# Mutating a nanobody against an Anaerobacillus cyclase

The target is a cyclase from Anaerobacillus: MFSGEFIYKTKLPIKKEVAWTFFNDISNLVRITTFPKITIVSHSGTKKGSVTELDLNFFLFSKKWTLTYIDVEKGEFFTDVSDTVPFPFKSWEHTHSFEEVGEETVMFDKVKFESYVPSFIAKIGLSIMFKGRQQSLKKHLPI

The starting nanobody, numbered sequentially along its chain: QVQLQESGGGLVQAGGSLRLSCAASGNPISSLSIGWYRQAPGKEREFVAAILTTDVILYADSVKGRFTISRDNAKNTVYLQMNSLKPEDTAVYYCASIDLRYWGQGTQVTVSS

Structure prediction before any mutation:
Amino acid sequence: MFSGEFIYKTKLPIKKEVAWTFFNDISNLVRITTFPKITIVSHSGTKKGSVTELDLNFFLFSKKWTLTYIDVEKGEFFTDVSDTVPFPFKSWEHTHSFEEVGEETVMFDKVKFESYVPSFIAKIGLSIMFKGRQQSLKKHLPI
Amino acid sequence: QVQLQESGGGLVQAGGSLRLSCAASGNPISSLSIGWYRQAPGKEREFVAAILTTDVILYADSVKGRFTISRDNAKNTVYLQMNSLKPEDTAVYYCASIDLRYWGQGTQVTVSS
């Protein structure tokens, strides 16, 4: 069992409140994920203690992903955890944070994880995943 | 050159309604992600609502459920329908592209008690 930490930085030419409003809405996070296809099974909000259930469709099979929001500061960050995250991960903690610099926002995705593969390999996978999300994001936001 | 022009502001009593318009020229409105911002005297400019080129709609928490943003491509216009207005909504309202490259001149909305 391997543990690690990964950080992905995204610069957005928009104000922090616009970025927050986009990313704090689970429907928008689903929209920018192209694979696996995500369906929201249940979602009661992003307040501390809220639970969200997702169905992940990998074309030939599906997997349930359950996450819990454990810390939220409106307009600044939110953190979710899961132990049903898909292979190669056993568990993870994902913090979405936003810093405003002038008229722009720097968004950080910090993932603390446990994986069945070496952390180096897991980080390569996370890098590919977040780069893919960034490409999808360009369709919705000016980046 | 893209130009944005707001209209529809005015004086209204609390609980009333107004519809703001943001008319675009120089580019189709469908090619722009348009937001509404407001600034009250002595306060920082704040985000109100936006409609993205992909039809994703965003609302600030303070206006969610009371304001509705929409786009009419034929009229090249974005609208902000403001219902259940409160004195706290009093501000100059600006439409702008969400990357803040293009701004309107602003329209005053005043909500009296």

Every structure and binding effect here is a computational prediction; none was measured.

## Design 1: p.Ser33Ala, p.Leu52Asn, p.Leu100Ile

The binder's Ser33 grazes target His140, Leu52 rests against target Phe22 and His140, and Leu100 lies along target Lys15 and Glu103. Mutating all three brings a large loss in predicted affinity. No reliable pose emerges, perhaps because polar asparagine suits those aromatic rings poorly. The starting nanobody remains the incumbent, the best design so far.

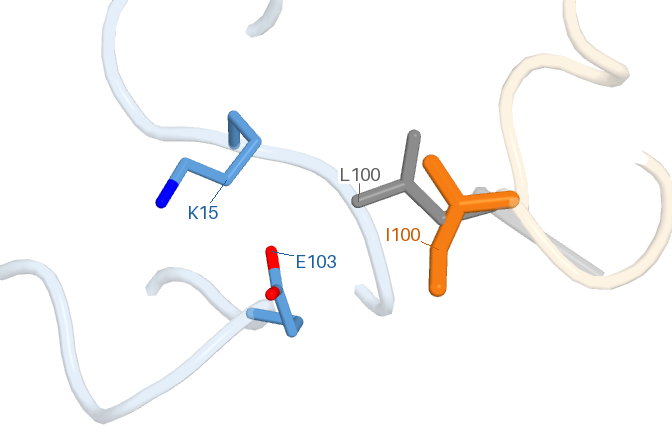
p.Leu100Ile overlaid on the incumbent's pose near target Lys15 and Glu103, with the old side chain gray, the new one orange and target residues blue. In every panel, a dashed line is a polar contact in that particular model; the description keeps to bonds found in a majority of the models.

## Design 2: p.Ser33Asn, p.Asp99Gly, p.Leu100Asn

Ser33, in the binder's CDR1 loop, now changes alongside two CDR3 residues: Leu100 and Asp99, which leans on target Pro142. With these mutations in place, predicted binding falls sharply. The new contacts are uncertain, but glycine may loosen CDR3.

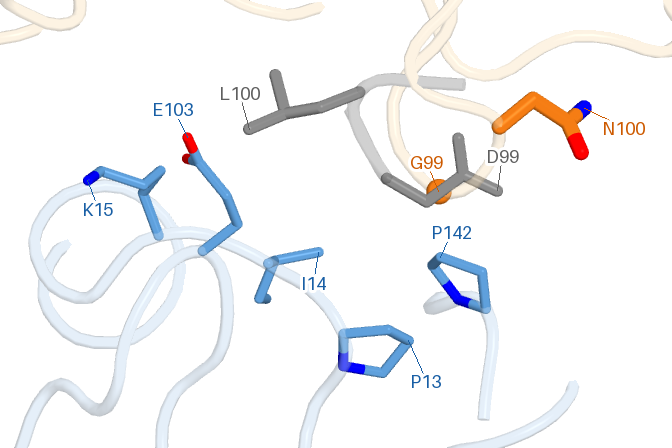
p.Asp99Gly and p.Leu100Asn overlaid on the incumbent's pose near target Lys15, Glu103 and Pro142.

## Design 3: p.Ser33Ala, p.Val56Ile, p.Leu100Gly

Val56, in the binder's CDR2, touches target Arg31. Enlarging it while trimming Ser33 and Leu100 leaves the binder's predicted potency about the same, so the incumbent stays. Ile56 additionally reaches target Phe22 and His140, while Ala33 and Gly100 make no lasting contact. Extra packing in CDR2 may offset what CDR3 gives up.

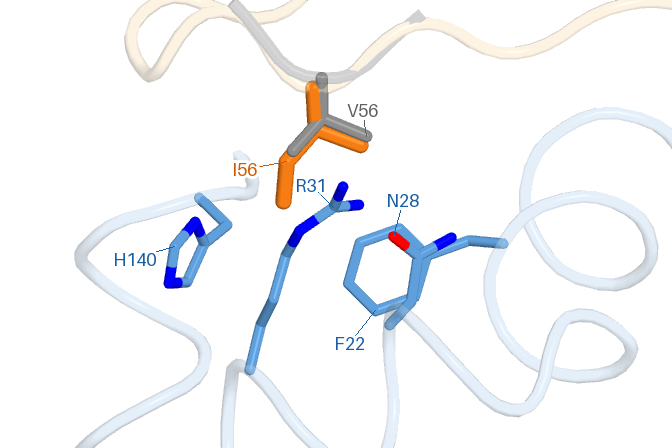
p.Val56Ile beside target Phe22, Asn28, Arg31 and His140.

## Design 4: p.Thr53Val, p.Val56Pro, p.Asp99Ser

The binder's Thr53 brushes target Lys139, while Val56 and Asp99 meet target Arg31 and Pro142, respectively. This variant shows a steep loss of predicted affinity and cannot be placed reliably. Proline restricts the backbone and could distort CDR2.

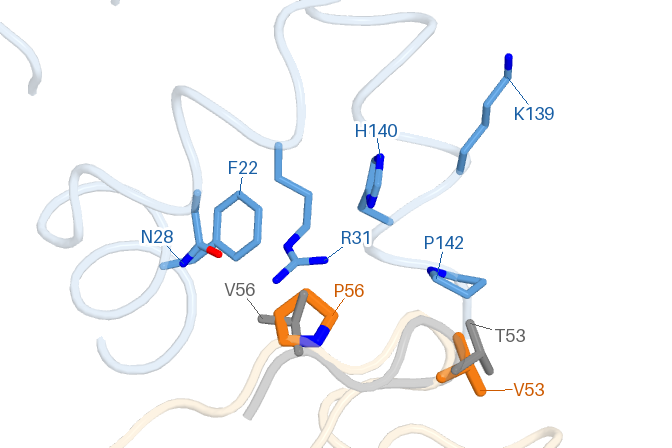
p.Val56Pro and p.Thr53Val with target Phe22, Arg31, Lys139 and His140.

## Design 5: p.Ser33Leu, p.Leu52Phe, p.Leu58Asp

The binder's Leu52 and Leu58 share target Phe22, with Leu58 also covering target Thr21; Ser33 skims target His140. With all three replaced, modelled binding drops heavily, leaving no dependable pose. Burying aspartate against a phenyl ring is probably costly, and the two larger side chains may add crowding.

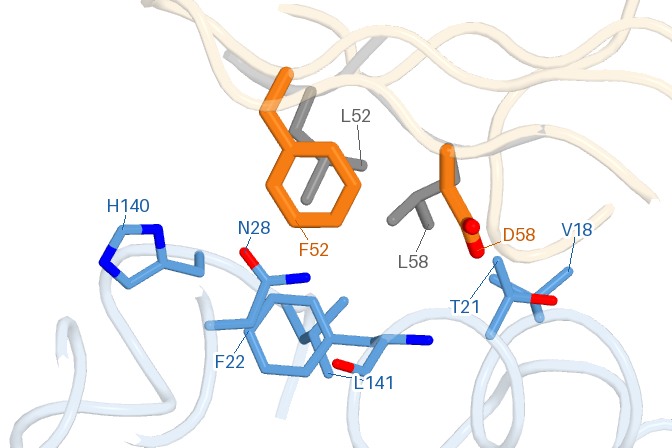
p.Leu52Phe and p.Leu58Asp overlaid on the incumbent's pose near target Thr21, Phe22 and His140.

## Design 6: p.Thr53Ile, p.Asp55Gly, p.Leu100Ser

In the binder, Thr53 just reaches target Lys139, Asp55 has no steady partner, and Leu100 lies against target Lys15 and Glu103. These mutations render the binder more potent in the predictions, making this the new incumbent.

Ser100 hydrogen-bonds to target Glu103, and a hydroxyl plausibly suits that carboxylate better than leucine does. Ile53 still only grazes the target, and Gly55 stays clear, though either could contribute indirectly. The gain comes despite binder Glu46 now sitting near the like-charged target Glu17.

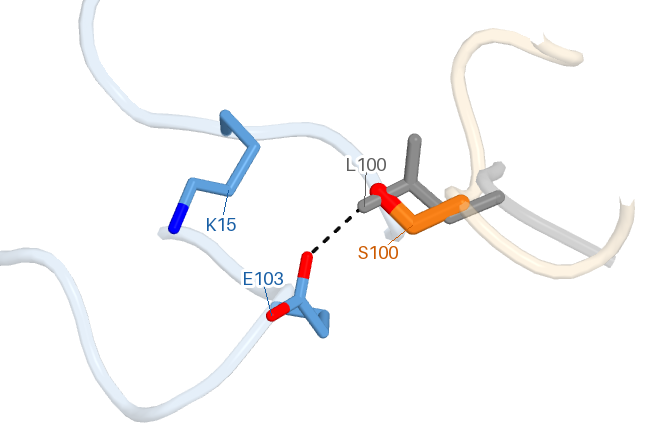
p.Leu100Ser beside target Lys15 and Glu103.

## Design 7: p.Leu58Phe, p.Asp99Ala, p.Ser100Tyr

In the new incumbent, Leu58 covers target Thr21 and Phe22, Asp99 brushes target Pro13, and Ser100 bonds to target Glu103. Changing them gives a large predicted affinity loss and an unresolved pose. The two aromatic replacements may be too bulky for their sites.

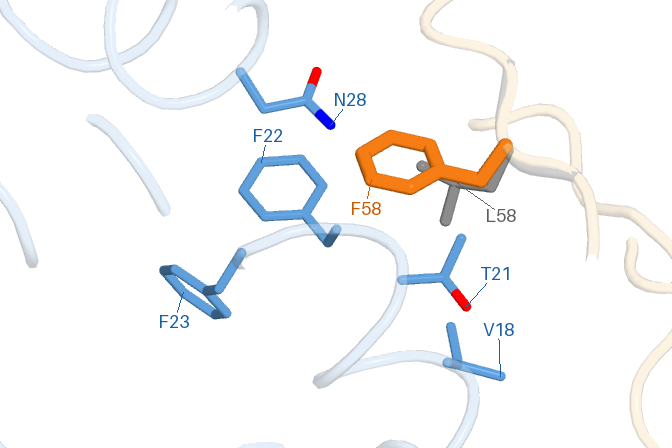
p.Leu58Phe overlaid on the incumbent's pose near target Val18, Thr21 and Phe22.

## Design 8: p.Thr54Ser, p.Ile57Leu, p.Asp99Glu

The binder's Thr54 sits against target His140 and hydrogen-bonds to it, Ile57 has no regular contact, and Asp99 skims target Pro13. With these mutations in place, predicted binding rises, and all three join the incumbent.

Ser54 keeps both interactions without threonine's methyl group, and Leu57 remains off the interface. Glu99 rests on target Pro142, restoring a contact this position had at the start. Its extra methylene may supply useful reach, although no design isolates that effect.

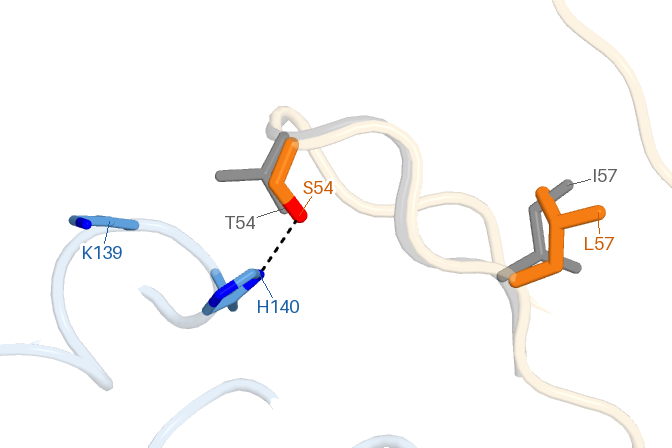
p.Thr54Ser and p.Ile57Leu with target Lys139 and His140.

## Design 9: p.Leu52Ile, p.Leu58Gln, p.Tyr59Asn

The binder's Leu52 now nestles among target Phe22, His140 and Leu141. Leu58 covers target Thr21 and Phe22, and Tyr59 grazes that threonine. The variant loses much of its predicted affinity, with no trustworthy pose. Altered branching at 52 and added polarity at 58 may spoil the fit around target Phe22.

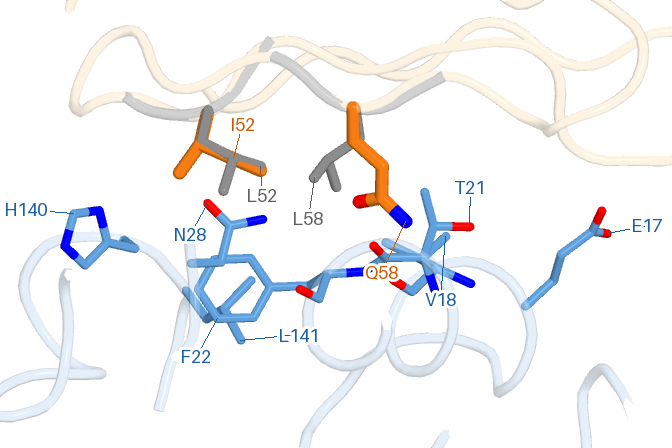
p.Leu58Gln and p.Leu52Ile overlaid on the incumbent's pose near target Thr21, Phe22, His140 and Leu141.

## Design 10: p.Val56His, p.Ile98Asp, p.Glu99Met

The binder's Val56 meets target Arg31, while Ile98 spans target Ile14 and Pro142, sharing the proline with Glu99. With the three mutated, computed binding falls steeply. The geometry is uncertain, but Asp98 would put a charge against nonpolar side chains.

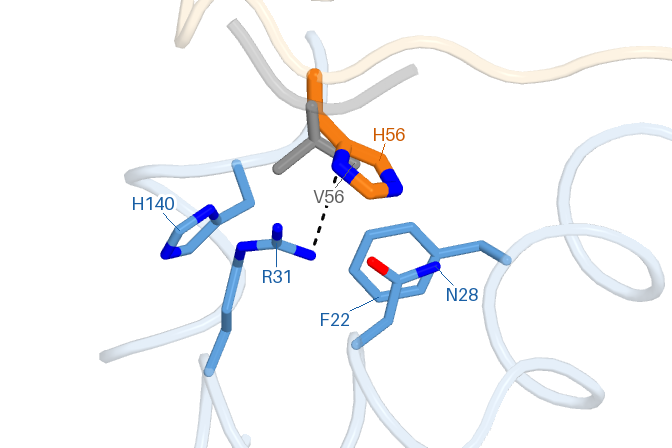
p.Val56His with target Phe22, Asn28, Arg31 and His140.

## Design 11: p.Ile53Ser, p.Ser54Asn, p.Ser100Phe

The binder's Ile53 brushes target Lys139, while Ser54 and Ser100 hydrogen-bond to target His140 and Glu103, respectively. The mutations are predicted to render the binder far less potent, and no convincing complex forms. Phenylalanine cannot replace serine's hydrogen bond, and asparagine may be too long to preserve the other.

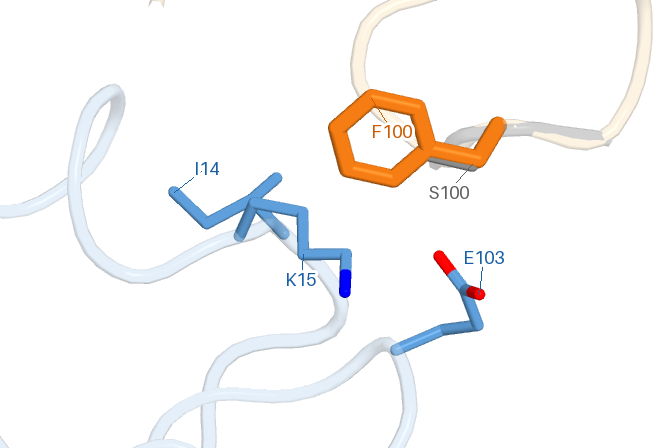
p.Ser100Phe with target Ile14, Lys15 and Glu103.

## Design 12: p.Leu58Asp, p.Ile98Val, p.Ser100Asn

The binder's Leu58 contacts target Thr21 and Phe22, Ile98 contacts target Ile14 and Pro142, and Ser100 bonds to target Glu103. The result is a major loss of predicted affinity, without a settled pose. Charge at 58 and a shorter side chain at 98 could weaken both hydrophobic patches.

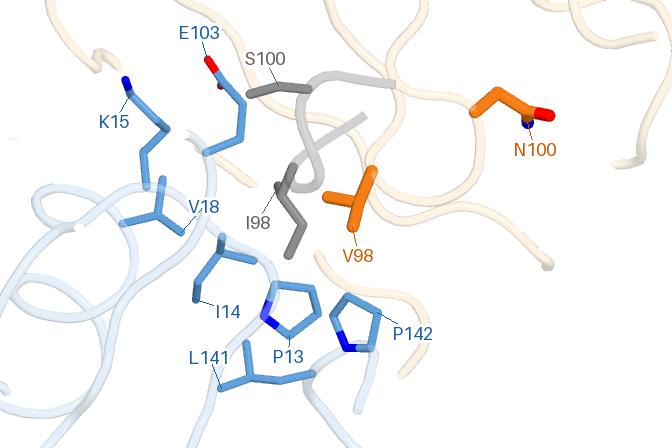
p.Ile98Val and p.Ser100Asn overlaid on the incumbent's pose near target Ile14, Glu103 and Pro142.

## Design 13: p.Leu52His, p.Val56Asn, p.Tyr59Leu

Within CDR2, Leu52 meets target Phe22, His140 and Leu141, Val56 meets target Arg31, and Tyr59 skims target Thr21. With these replaced, predicted binding plunges and the placement becomes unreliable. Histidine and asparagine probably make the loop's contact face too polar.

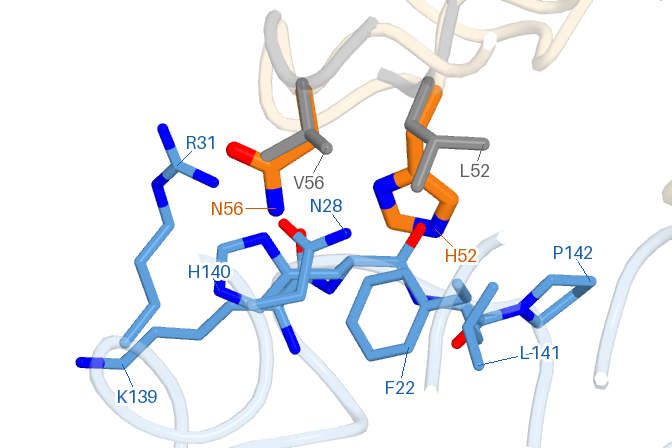
p.Leu52His and p.Val56Asn overlaid on the incumbent's pose near target Phe22, Arg31 and His140.

## Design 14: p.Ser33Met, p.Leu58Arg, p.Ile98Tyr

Three binder residues grow: Ser33 near target His140, Leu58 on target Thr21 and Phe22, and Ile98 on target Ile14 and Pro142. This renders the modelled binder much less potent. No clear pose is available, but overcrowding is plausible, as is a penalty for burying arginine.

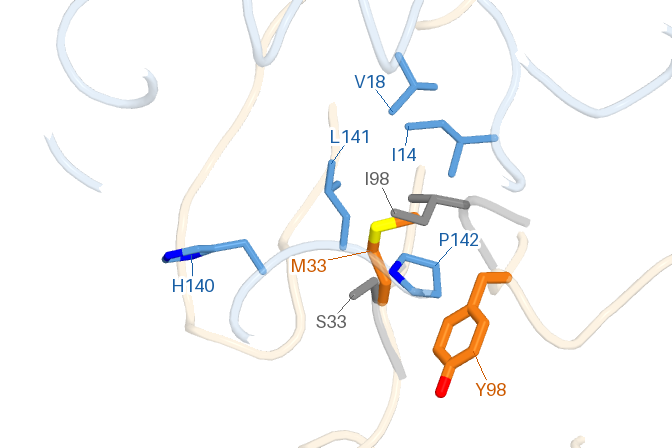
p.Ile98Tyr and p.Ser33Met overlaid on the incumbent's pose near target Ile14, His140 and Pro142.

## Design 15: p.Ile53Pro, p.Gly55Asp, p.Arg101Gly

The binder's Ile53 only grazes target Lys139, and neither Gly55 nor Arg101 has a steady target partner. This variant suffers a large predicted affinity loss and has no dependable pose. Direct contacts do not explain that; proline may reshape CDR2.

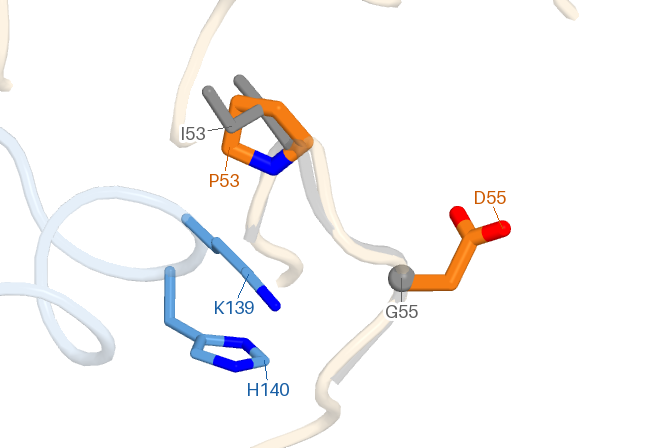
p.Ile53Pro and p.Gly55Asp overlaid on the incumbent's pose near target Lys139 and His140.

## Design 16: p.Ser54Tyr, p.Ile98Val, p.Ser100Ala

The binder's Ser54 and Ser100 bond to target His140 and Glu103, while Ile98 sits on target Ile14 and Pro142. With the mutations in place, expected binding falls greatly. The pose is doubtful, but tyrosine may crowd the histidine, valine offers less surface, and alanine lacks the bonding hydroxyl.

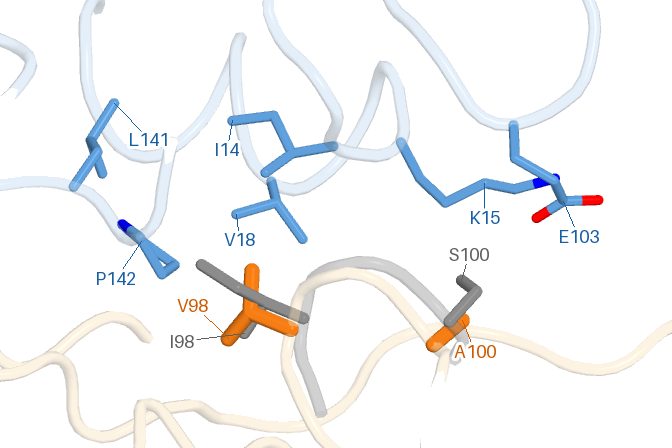
p.Ile98Val and p.Ser100Ala with target Ile14, Glu103 and Pro142.

## Design 17: p.Ile53Thr, p.Val56Ile, p.Glu99Asn

The binder's Ile53 brushes target Lys139, Val56 meets target Arg31, and Glu99 rests on target Pro142. These mutations leave the binder far less potent in the predictions.

Ile56 adds contact with target His140, but Thr53 loses touch and Asn99 only skims target Pro13, Ile14 and Pro142. Elsewhere in the binder, Ser54 loses its hydrogen bond to target His140, and Leu52 leaves target Leu141. Small shifts across both loops may cost more than the added packing returns.

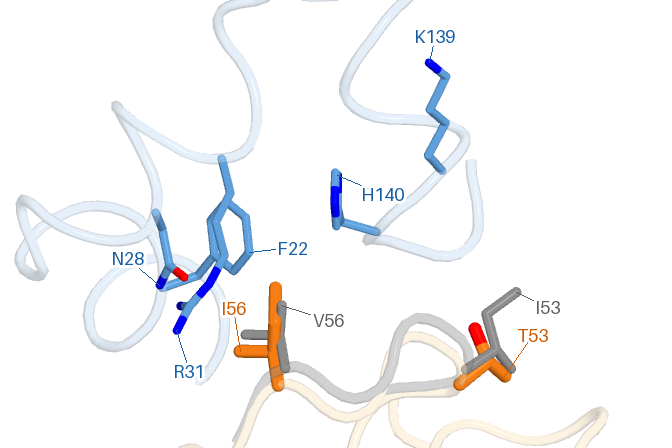
p.Val56Ile and p.Ile53Thr with target Arg31, Lys139 and His140.

## Design 18: p.Leu52Arg, p.Val56Leu, p.Glu99Tyr

The binder's Leu52 sits among target Phe22, His140 and Leu141, with Val56 on target Arg31 and Glu99 on target Pro142. Replacing them brings a severe loss of predicted affinity and no credible pose. Long, charged arginine is probably a poor match for the leucine's niche.

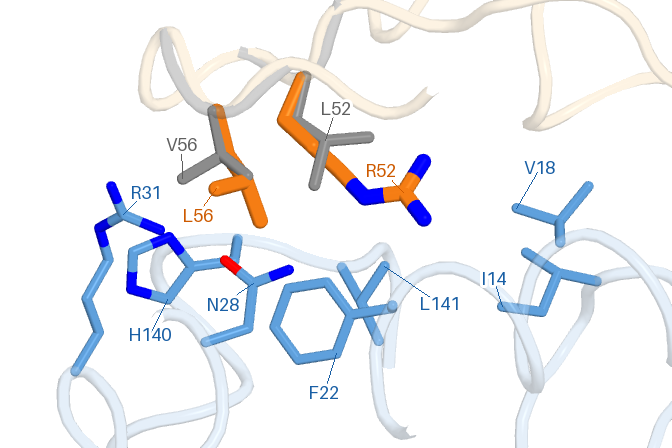
p.Leu52Arg and p.Val56Leu overlaid on the incumbent's pose near target Phe22, Arg31, His140 and Leu141.

## The resulting nanobody

Design 8 is the overall best, carrying p.Thr53Ile, p.Thr54Ser, p.Asp55Gly, p.Ile57Leu, p.Asp99Glu and p.Leu100Ser. Its predicted binding is far better than the starting nanobody's, though the interface is modelled with only moderate confidence.

Its sequence: QVQLQESGGGLVQAGGSLRLSCAASGNPISSLSIGWYRQAPGKEREFVAAILISGVLLYADSVKGRFTISRDNAKNTVYLQMNSLKPEDTAVYYCASIESRYWGQGTQVTVSS

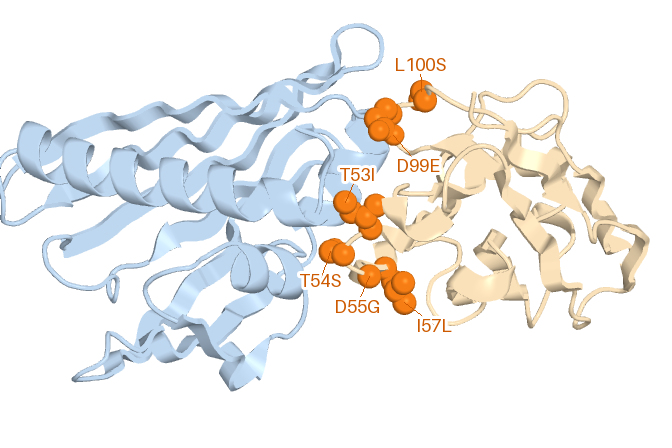
The whole complex, with the target pale blue, the binder pale orange and side chains that differ from the start as orange spheres.

## What this target wants from a binder

The predictions favor medium-sized aliphatic side chains at the core: binder Leu52 and Leu58 around target Phe22, Ile98 against target Ile14 and Pro142, and Val56 beside target Arg31. Every design altering 52, 58 or 98 fares much worse, even with conservative replacements, although mutations always come in threes, so individual blame is an inference.

Around that core, they favor small hydroxyl side chains at binder positions 54 and 100, bonding to target His140 and Glu103, and glutamate at 99 reaching target Pro142. The unmutated framework also takes part: Tyr37 meets target Val18, Phe47 covers target Glu17, Val18 and Thr21, and Asp61 forms a salt bridge with target Lys74.

The predictions argue against polar or charged residues in the binder's aliphatic core, aromatic rings in place of its bonding serines, and proline at 53 or 56. Added packing looks worthwhile only if the existing contacts survive.